A minibinder against methylated-DNA--protein-cysteine methyltransferase

The binder covers a patch of helix and flanking loops on methylated-DNA--protein-cysteine methyltransferase, a DNA repair protein. Small side chains lie between an arginine and a lysine there, with a phenylalanine close by.

Target sequence: MRLFFKYMPSPVGVLRLVAHDQALVAVLWENENPKRVRLAELVEQNQHPILLETEKQLSEYFSAKRQIFDLPLDFAGTDFQKQVWQALLQIPFGETRSYKDIALQIGNVKAVRAVGAANGKNPISIIAPCHRVVGANGKLVGFAGGLDNKDILLKLEKIAD

Starting design, 88 residues: SESKIEKLLAAGKVDEATDMVASNEEVSELLSRDQMKELVEAVIDFKNAYKGPGALDRALDDGYDFAVEQGYSEKQADAFFDYVKSQL

In silico complex, binder last:
Amino acid sequence: MRLFFKYMPSPVGVLRLVAHDQALVAVLWENENPKRVRLAELVEQNQHPILLETEKQLSEYFSAKRQIFDLPLDFAGTDFQKQVWQALLQIPFGETRSYKDIALQIGNVKAVRAVGAANGKNPISIIAPCHRVVGANGKLVGFAGGLDNKDILLKLEKIAD
Amino acid sequence: SESKIEKLLAAGKVDEATDMVASNEEVSELLSRDQMKELVEAVIDFKNAYKGPGALDRALDDGYDFAVEQGYSEKQADAFFDYVKSQL
Repeated sequence: MRLFFKYMPSPVGVLRLVAHDQALVAVLWENENPKRVRLAELVEQNQHPILLETEKQLSEYFSAKRQIFDLPLDFAGTDFQKQVWQALLQIPFGETRSYKDIALQIGNVKAVRAVGAANGKNPISIIAPCHRVVGANGKLVGFAGGLDNKDILLKLEKIAD
Repeated sequence: SESKIEKLLAAGKVDEATDMVASNEEVSELLSRDQMKELVEAVIDFKNAYKGPGALDRALDDGYDFAVEQGYSEKQADAFFDYVKSQL
């Protein structure tokens, strides 16, 4: 399936938004590790309807005018990864969960480290809110955007207030 | 699976699997027991995320990535994971 992208400036760096004809597939960081989320060849398309709507909703989120995203999403990954990413979508704006909380929610309480790894491989950053998952020991296993960007997102959501 | 290490990992026998790994001189020279235990726990954890044939192989691959992410050197990760694979 053909993949299209556009860049979007943001408070957490220049994001790369990626979609196919029917859904958003990825939101990638400025300093993205190309091995973290493997994607087919991308074609720049600045007028793609899903990318424009994603950019609009992310702009509203960064301006504190949106807390809930309403976008078609297509996660590609293992069944376990998809369970984790779907559980992320249920974390409300302004709340956090531990990796253990997510493992319990998906019914796999013995796979907490695997949850952390799946969280770090989240292809649709921010919209699937991997930044809302925190570790107990201060290590942020699996956060691809970096600790500075995670702190920016959490402060925007008033978690560190 | 019929190997001792595979049975221990499948059963979640953390201390017994760690004891087996610690018996290897190269691994014990490069990793403390706490470090070996952390990697054993990670492999068991990742194995719990997968089902069916190849679950352990995938768990070992994810465990290697975990080790590097936690700051283990490649020499440390190679020693641990090469030994575990040699015992399969």

Nothing here is measured in a lab: the structures are predicted, and each effect is judged from a computed assessment of the interface.

At the start, the binder's fourth helix makes most of the contacts. Its Glu41 forms a salt bridge with target Arg113, Asp45 hydrogen-bonds to the backbone of target Val112, Arg113 and Ala114, and Phe46 lies against target Arg113, Ala114 and Ala117. From the fifth helix, Phe66 meets target Arg113 and Glu69 bonds to the backbone of target Gly142. All mutations are in the binder, and each variant is built on and compared with the best so far, the working design.

Glu41Leu + Ala42Val is expected to enhance affinity. Binder position 41 gives up its salt bridge, and both new side chains only graze target Arg113. However, binder Asp45 now pairs with that arginine and Phe66 reaches target Ala117, so the benefit may be indirect. Both mutations enter the working design.

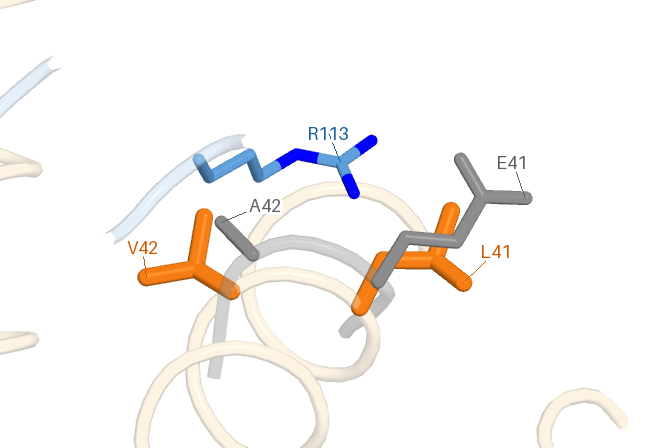
Glu41Leu + Ala42Val beside target Arg113, with old side chains gray, new ones orange and target residues blue. Only one of the repeated predictions is pictured each time, with dashes for its possible hydrogen bonds; the text follows the consensus of the predictions, so the two can differ.

Lys47Arg + Tyr50Asn is expected to reduce affinity sharply. Binder Lys47 has no consistent target contact, while Tyr50, in a loop, rests on target Phe80. The variant cannot be placed reliably, so losing that aromatic contact is only a possible cause.

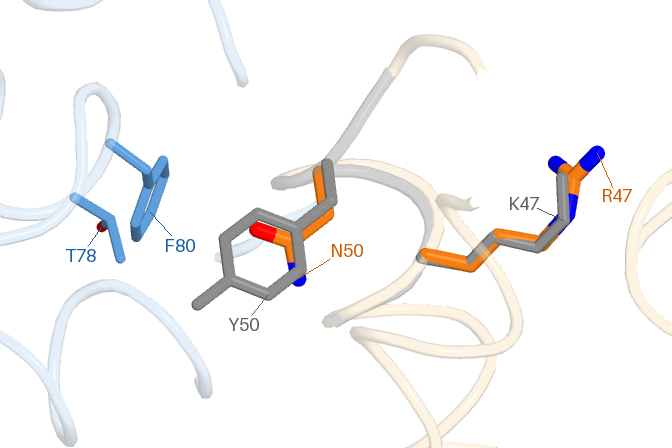
Lys47Arg + Tyr50Asn laid onto the earlier pose, near target Thr78 and Phe80.

Tyr50Asn + Tyr64Arg leaves predicted affinity about unchanged and is not kept. Binder residue 50 lets go of target Phe80, Phe66 leaves target Ala117, and position 64 has no regular partner before or after. The tyrosine's contact with Phe80 therefore looks dispensable here.

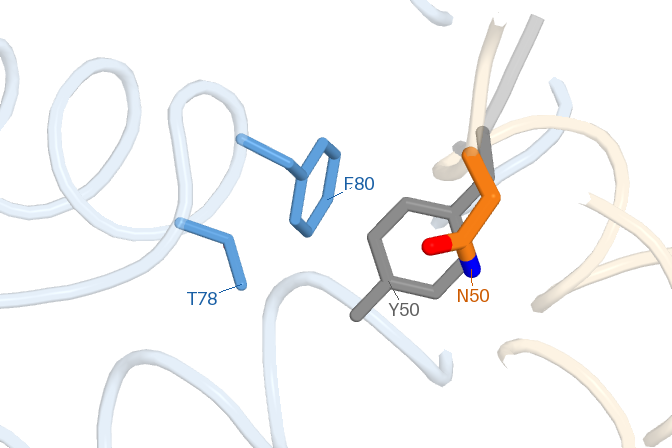
Tyr50Asn with target Thr78 and Phe80.

With Met36Ile + Tyr50Asn, expected affinity falls steeply. Binder Met36 makes no lasting target contact, and the variant has no dependable pose, so contacts do not explain the result. A beta-branched isoleucine might disturb the fourth helix itself.

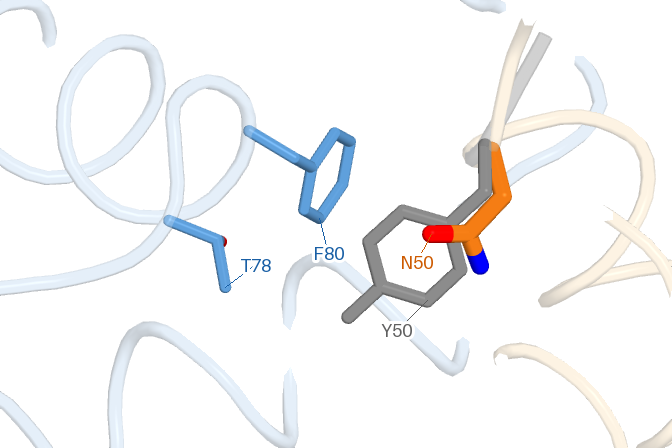
Tyr50Asn superimposed on the earlier pose, beside target Thr78 and Phe80.

Val42Glu + Gln70Glu is expected to reduce affinity greatly. In the working design, Val42 skims target Arg113, while Gln70 bonds to the backbone of target Lys139 and touches Leu140. No convincing complex emerges. Glutamate lacks glutamine's hydrogen-bond donor, and two more charges may crowd an already acidic binder face.

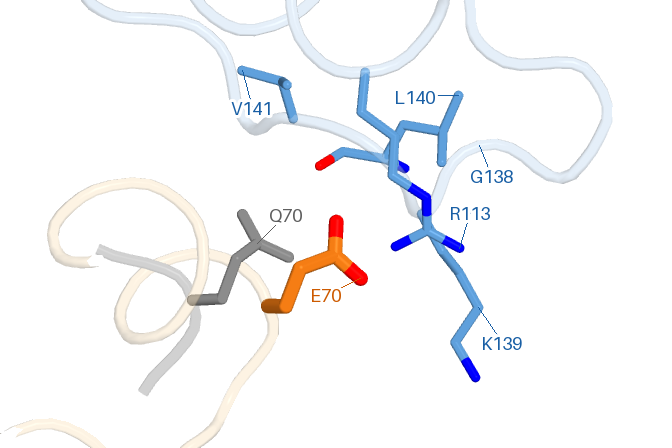
Gln70Glu with target Arg113 and Gly138 through Val141.

A large loss of affinity is predicted for Glu69Trp + Gln70Tyr. Binder Glu69 now only brushes target Lys121 and Val141, next to Gln70 and its backbone bond. Two bulky rings may fit poorly against this target loop, though the variant's placement is too uncertain to tell.

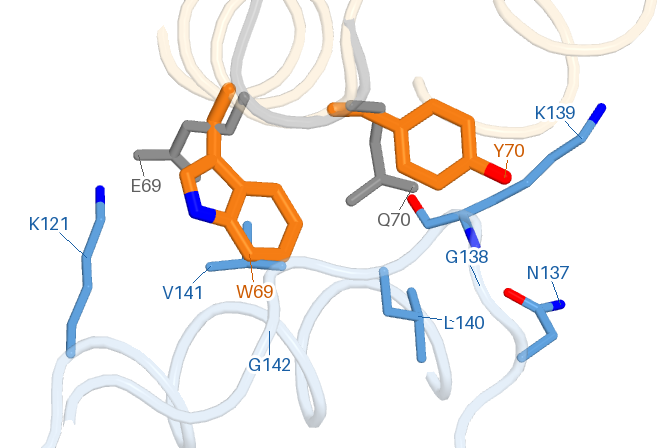
Glu69Trp + Gln70Tyr laid onto the earlier pose, with target Lys121 and Asn137 through Gly142.

Asp45Pro + Phe66Met is expected to reduce affinity severely. Binder Asp45 sits at the start of a target helix, where exposed backbone NH groups suit a carboxylate, and Phe66 lies on target Arg113 and Ala117. The variant finds no settled position. Proline cannot replace the acid and tends to break helices, but the lost ring may matter too.

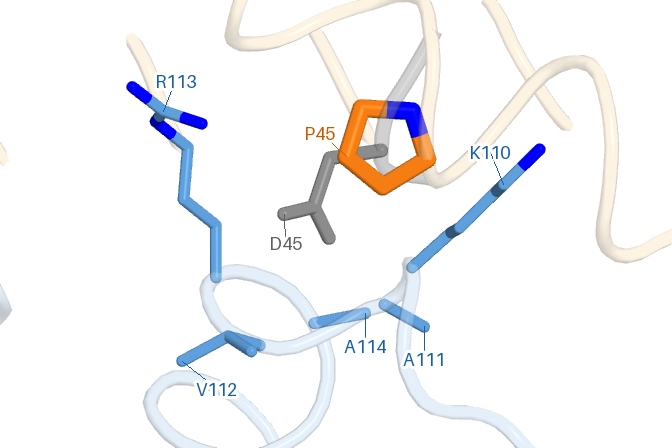
Asp45Pro overlaid on the earlier pose, against target Lys110 through Ala114.

For Leu41Lys + Glu69Asp, the prediction is much weaker binding. Both original side chains touch the target only lightly, and no reliable pose remains. Lysine would put a positive charge near target Arg113, making repulsion a plausible contributor.

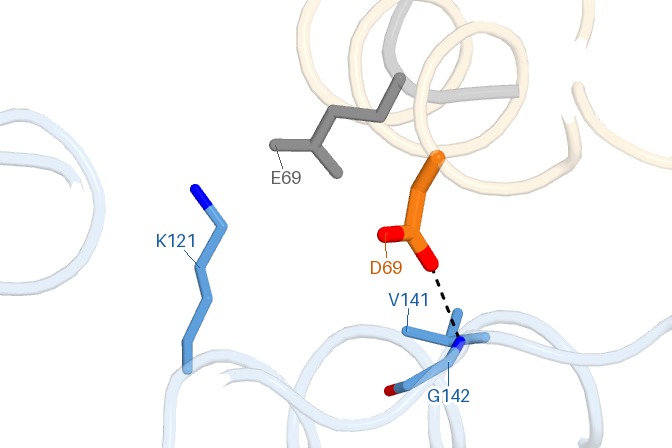
Glu69Asp with target Lys121, Val141 and Gly142.

Asp45Ile + Asn48Asp is expected to reduce affinity by a wide margin. Isoleucine can make neither the salt bridge nor the side-chain hydrogen bonds of binder Asp45. Binder Asn48, which leans on target Lys110 and bonds through its backbone to target Asn108, changes too. Without a trustworthy pose, the cause stays uncertain.

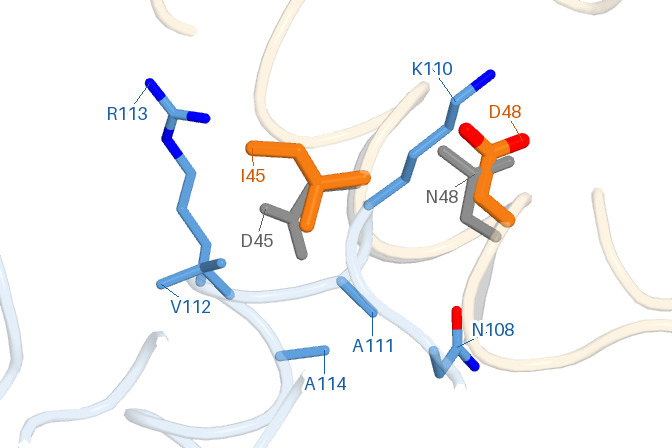
Asp45Ile + Asn48Asp laid onto the earlier pose, with target Asn108 and Lys110 through Ala114.

Phe46Ile + Tyr50Asn is expected to enhance affinity greatly. Binder Ile46 still covers target Ala114 and Ala117, while Asn50 touches target Phe80 and hydrogen-bonds to Thr78. The pose shifts: binder Asp62 gains a salt bridge to target Lys121 and Leu41 settles against target Arg113, although Asp45 loses target Ala111 and its backbone bonds to Val112 and Arg113. Smaller side chains may let the binder reseat itself. Asn50 brings no gain in its earlier pairings, so its value may depend on Ile46. Both are carried forward.

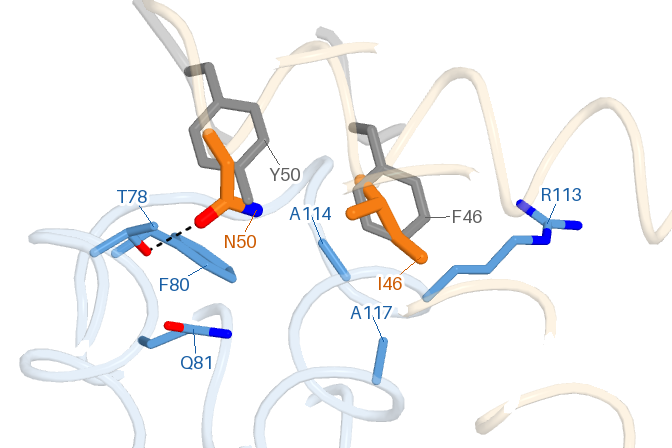
Phe46Ile + Tyr50Asn among target Thr78, Phe80, Gln81, Arg113, Ala114 and Ala117.

Asp45Glu + Glu69Asp is expected to enhance affinity, and becomes the working design. Binder Glu45 keeps the salt bridge with target Arg113, touches Ala111 and bonds to the backbone of Val112, Arg113 and Ala114. Its extra methylene plausibly supplies the reach that the shifted pose needs. Binder position 69 keeps a backbone-to-backbone bond with target Gly142, which either acid can make, though its share of the gain is untested.

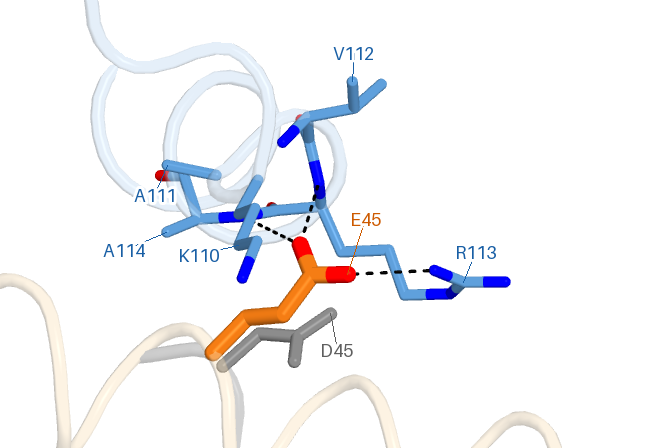
Asp45Glu against target Lys110 through Ala114.

Predicted affinity drops heavily with Glu45Pro + Arg58Ile. Binder Arg58 has only a glancing contact with target Thr78, whereas Glu45 holds the whole network around target Arg113. No credible pose results, and replacing that acid with a helix-straining proline is the likelier cause.

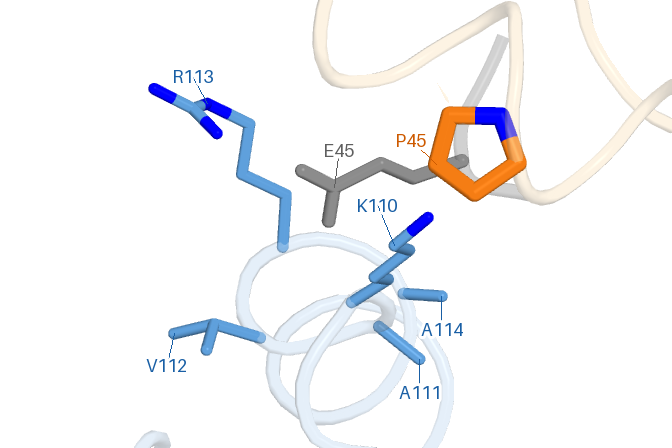
Glu45Pro superimposed on the earlier pose, with target Lys110 through Ala114.

Glu45Gly + Asn50Tyr is expected to reduce affinity drastically. Glycine removes the binder's carboxylate, and tyrosine returns bulk to the spot where Asn50 meets target Thr78 and Phe80. Either could explain why the variant has no well-defined placement.

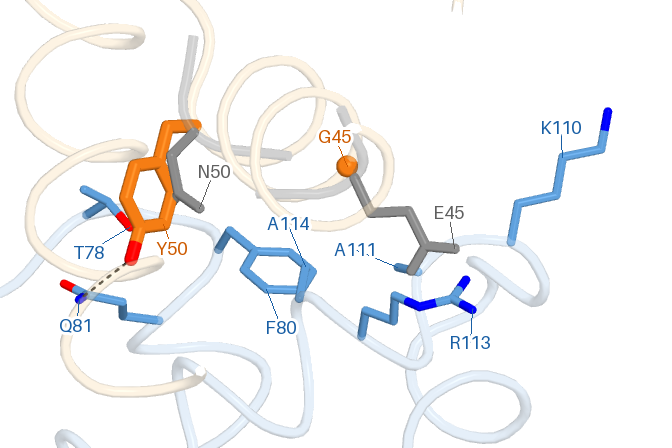
Glu45Gly + Asn50Tyr with target Thr78, Phe80, Gln81, Lys110, Ala111, Arg113 and Ala114.

Val42Gln + Asp62Thr gives far lower computed affinity. Binder Gln42 still meets target Arg113, and Thr62 still touches target Lys121 but has no charge for a salt bridge. Binder Glu45 also loses target Ala111 and its bond to the Ala114 backbone, suggesting a looser hold around both basic residues.

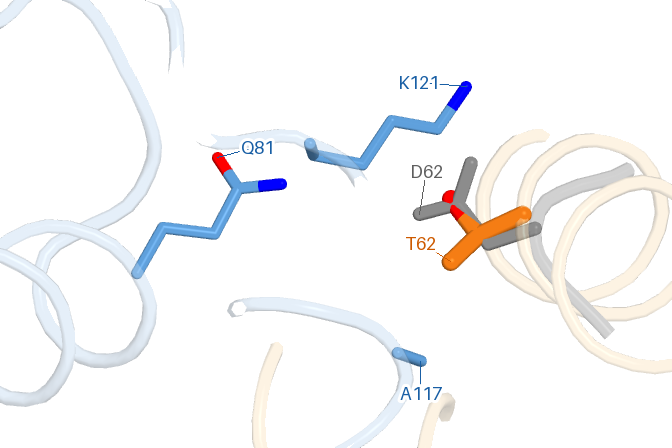
Asp62Thr with target Gln81, Ala117 and Lys121.

Leu41Met + Asn50Met is expected to reduce affinity substantially. Binder Met41 contacts target Arg113 as leucine does. Met50 stays against target Thr78 but loses the hydrogen bond, and exchanges Phe80 for Gln81. This suggests that a short polar side chain suits the site, although the two mutations are not separated.

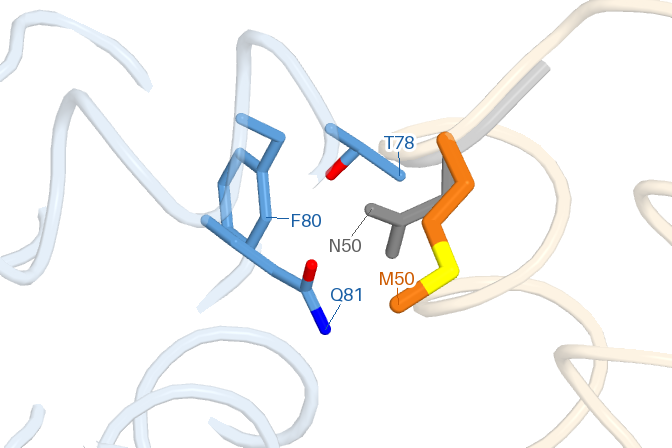
Asn50Met beside target Thr78, Phe80 and Gln81.

With Asp62Gln + Asp65Trp, modelled binding is much weaker. Both binder aspartates lose their salt bridges to target Lys121. Gln62 moves to target Gln81, and Trp65 spreads over target Asn33, Lys35, Arg36 and Lys121, bonding to the Lys35 backbone. Binder Asp61 takes over pairing with Lys121, but Glu38 parts from target Arg113 and Phe66 from target Tyr99. The new contacts apparently fail to repay those losses.

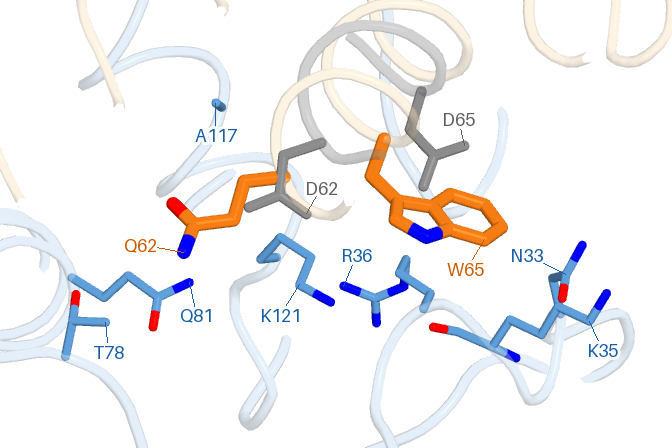
Asp62Gln + Asp65Trp with target Asn33, Lys35, Arg36, Thr78, Gln81, Ala117 and Lys121.

Asn50Leu + Asp69Lys is expected to reduce affinity strongly. Leucine's side chain cannot hydrogen-bond to target Thr78, and lysine reverses a charge on a binder helix facing target Lys121. Both explanations are tentative, since the complex cannot be modelled with confidence.

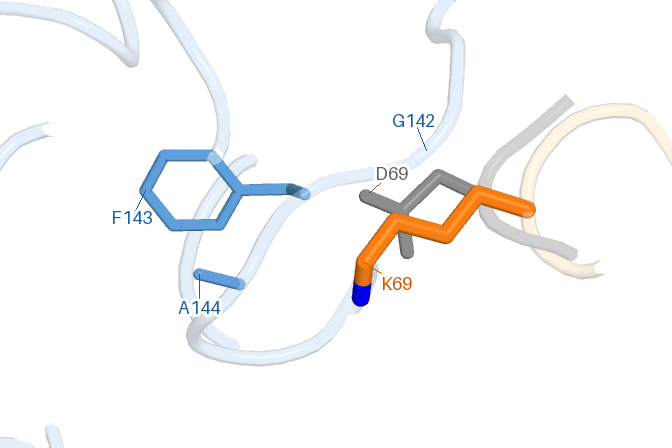
Asp69Lys with target Gly142, Phe143 and Ala144.

The best design overall carries Glu41Leu + Ala42Val + Asp45Glu + Phe46Ile + Tyr50Asn + Glu69Asp. Its interface is confidently modelled, and its predicted affinity is far above that of the start.

Final sequence: SESKIEKLLAAGKVDEATDMVASNEEVSELLSRDQMKELVLVVIEIKNANKGPGALDRALDDGYDFAVDQGYSEKQADAFFDYVKSQL

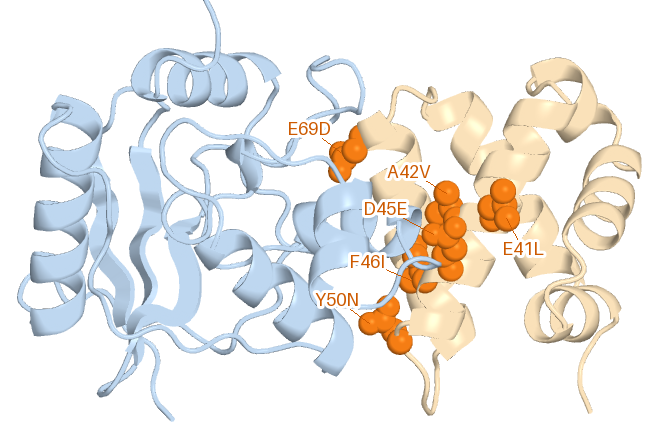
The final complex, with the target pale blue, the binder pale orange and side chains that differ from the start as orange spheres.

The predictions favor a binder that meets this target's basic residues with acids. Glutamate at binder position 45 reaches both target Arg113 and the exposed backbone around it, with binder Glu38 sharing the arginine and Asp62 and Asp65 pairing with target Lys121. They also favor nonpolar packing alongside: binder Leu41 and Val42 against target Arg113, Ile46 over target Ala114 and Ala117, Ala49 on target Phe80, and Phe66 against target Tyr99, Gly116 and Ala117. At the edges, the preferred arrangement has a short polar Asn50, together with Ile46, bonding to target Thr78, and the backbone of binder Asp69 bonding to target Gly142.

Because the mutations come in pairs, single-position preferences remain inferences. With that caution, the predictions argue against removing the acids at binder positions 45, 62 and 65, placing lysine at 41 or 69, putting large rings at 65, 69 or 70, or making position 50 bulky or nonpolar once the pose has shifted.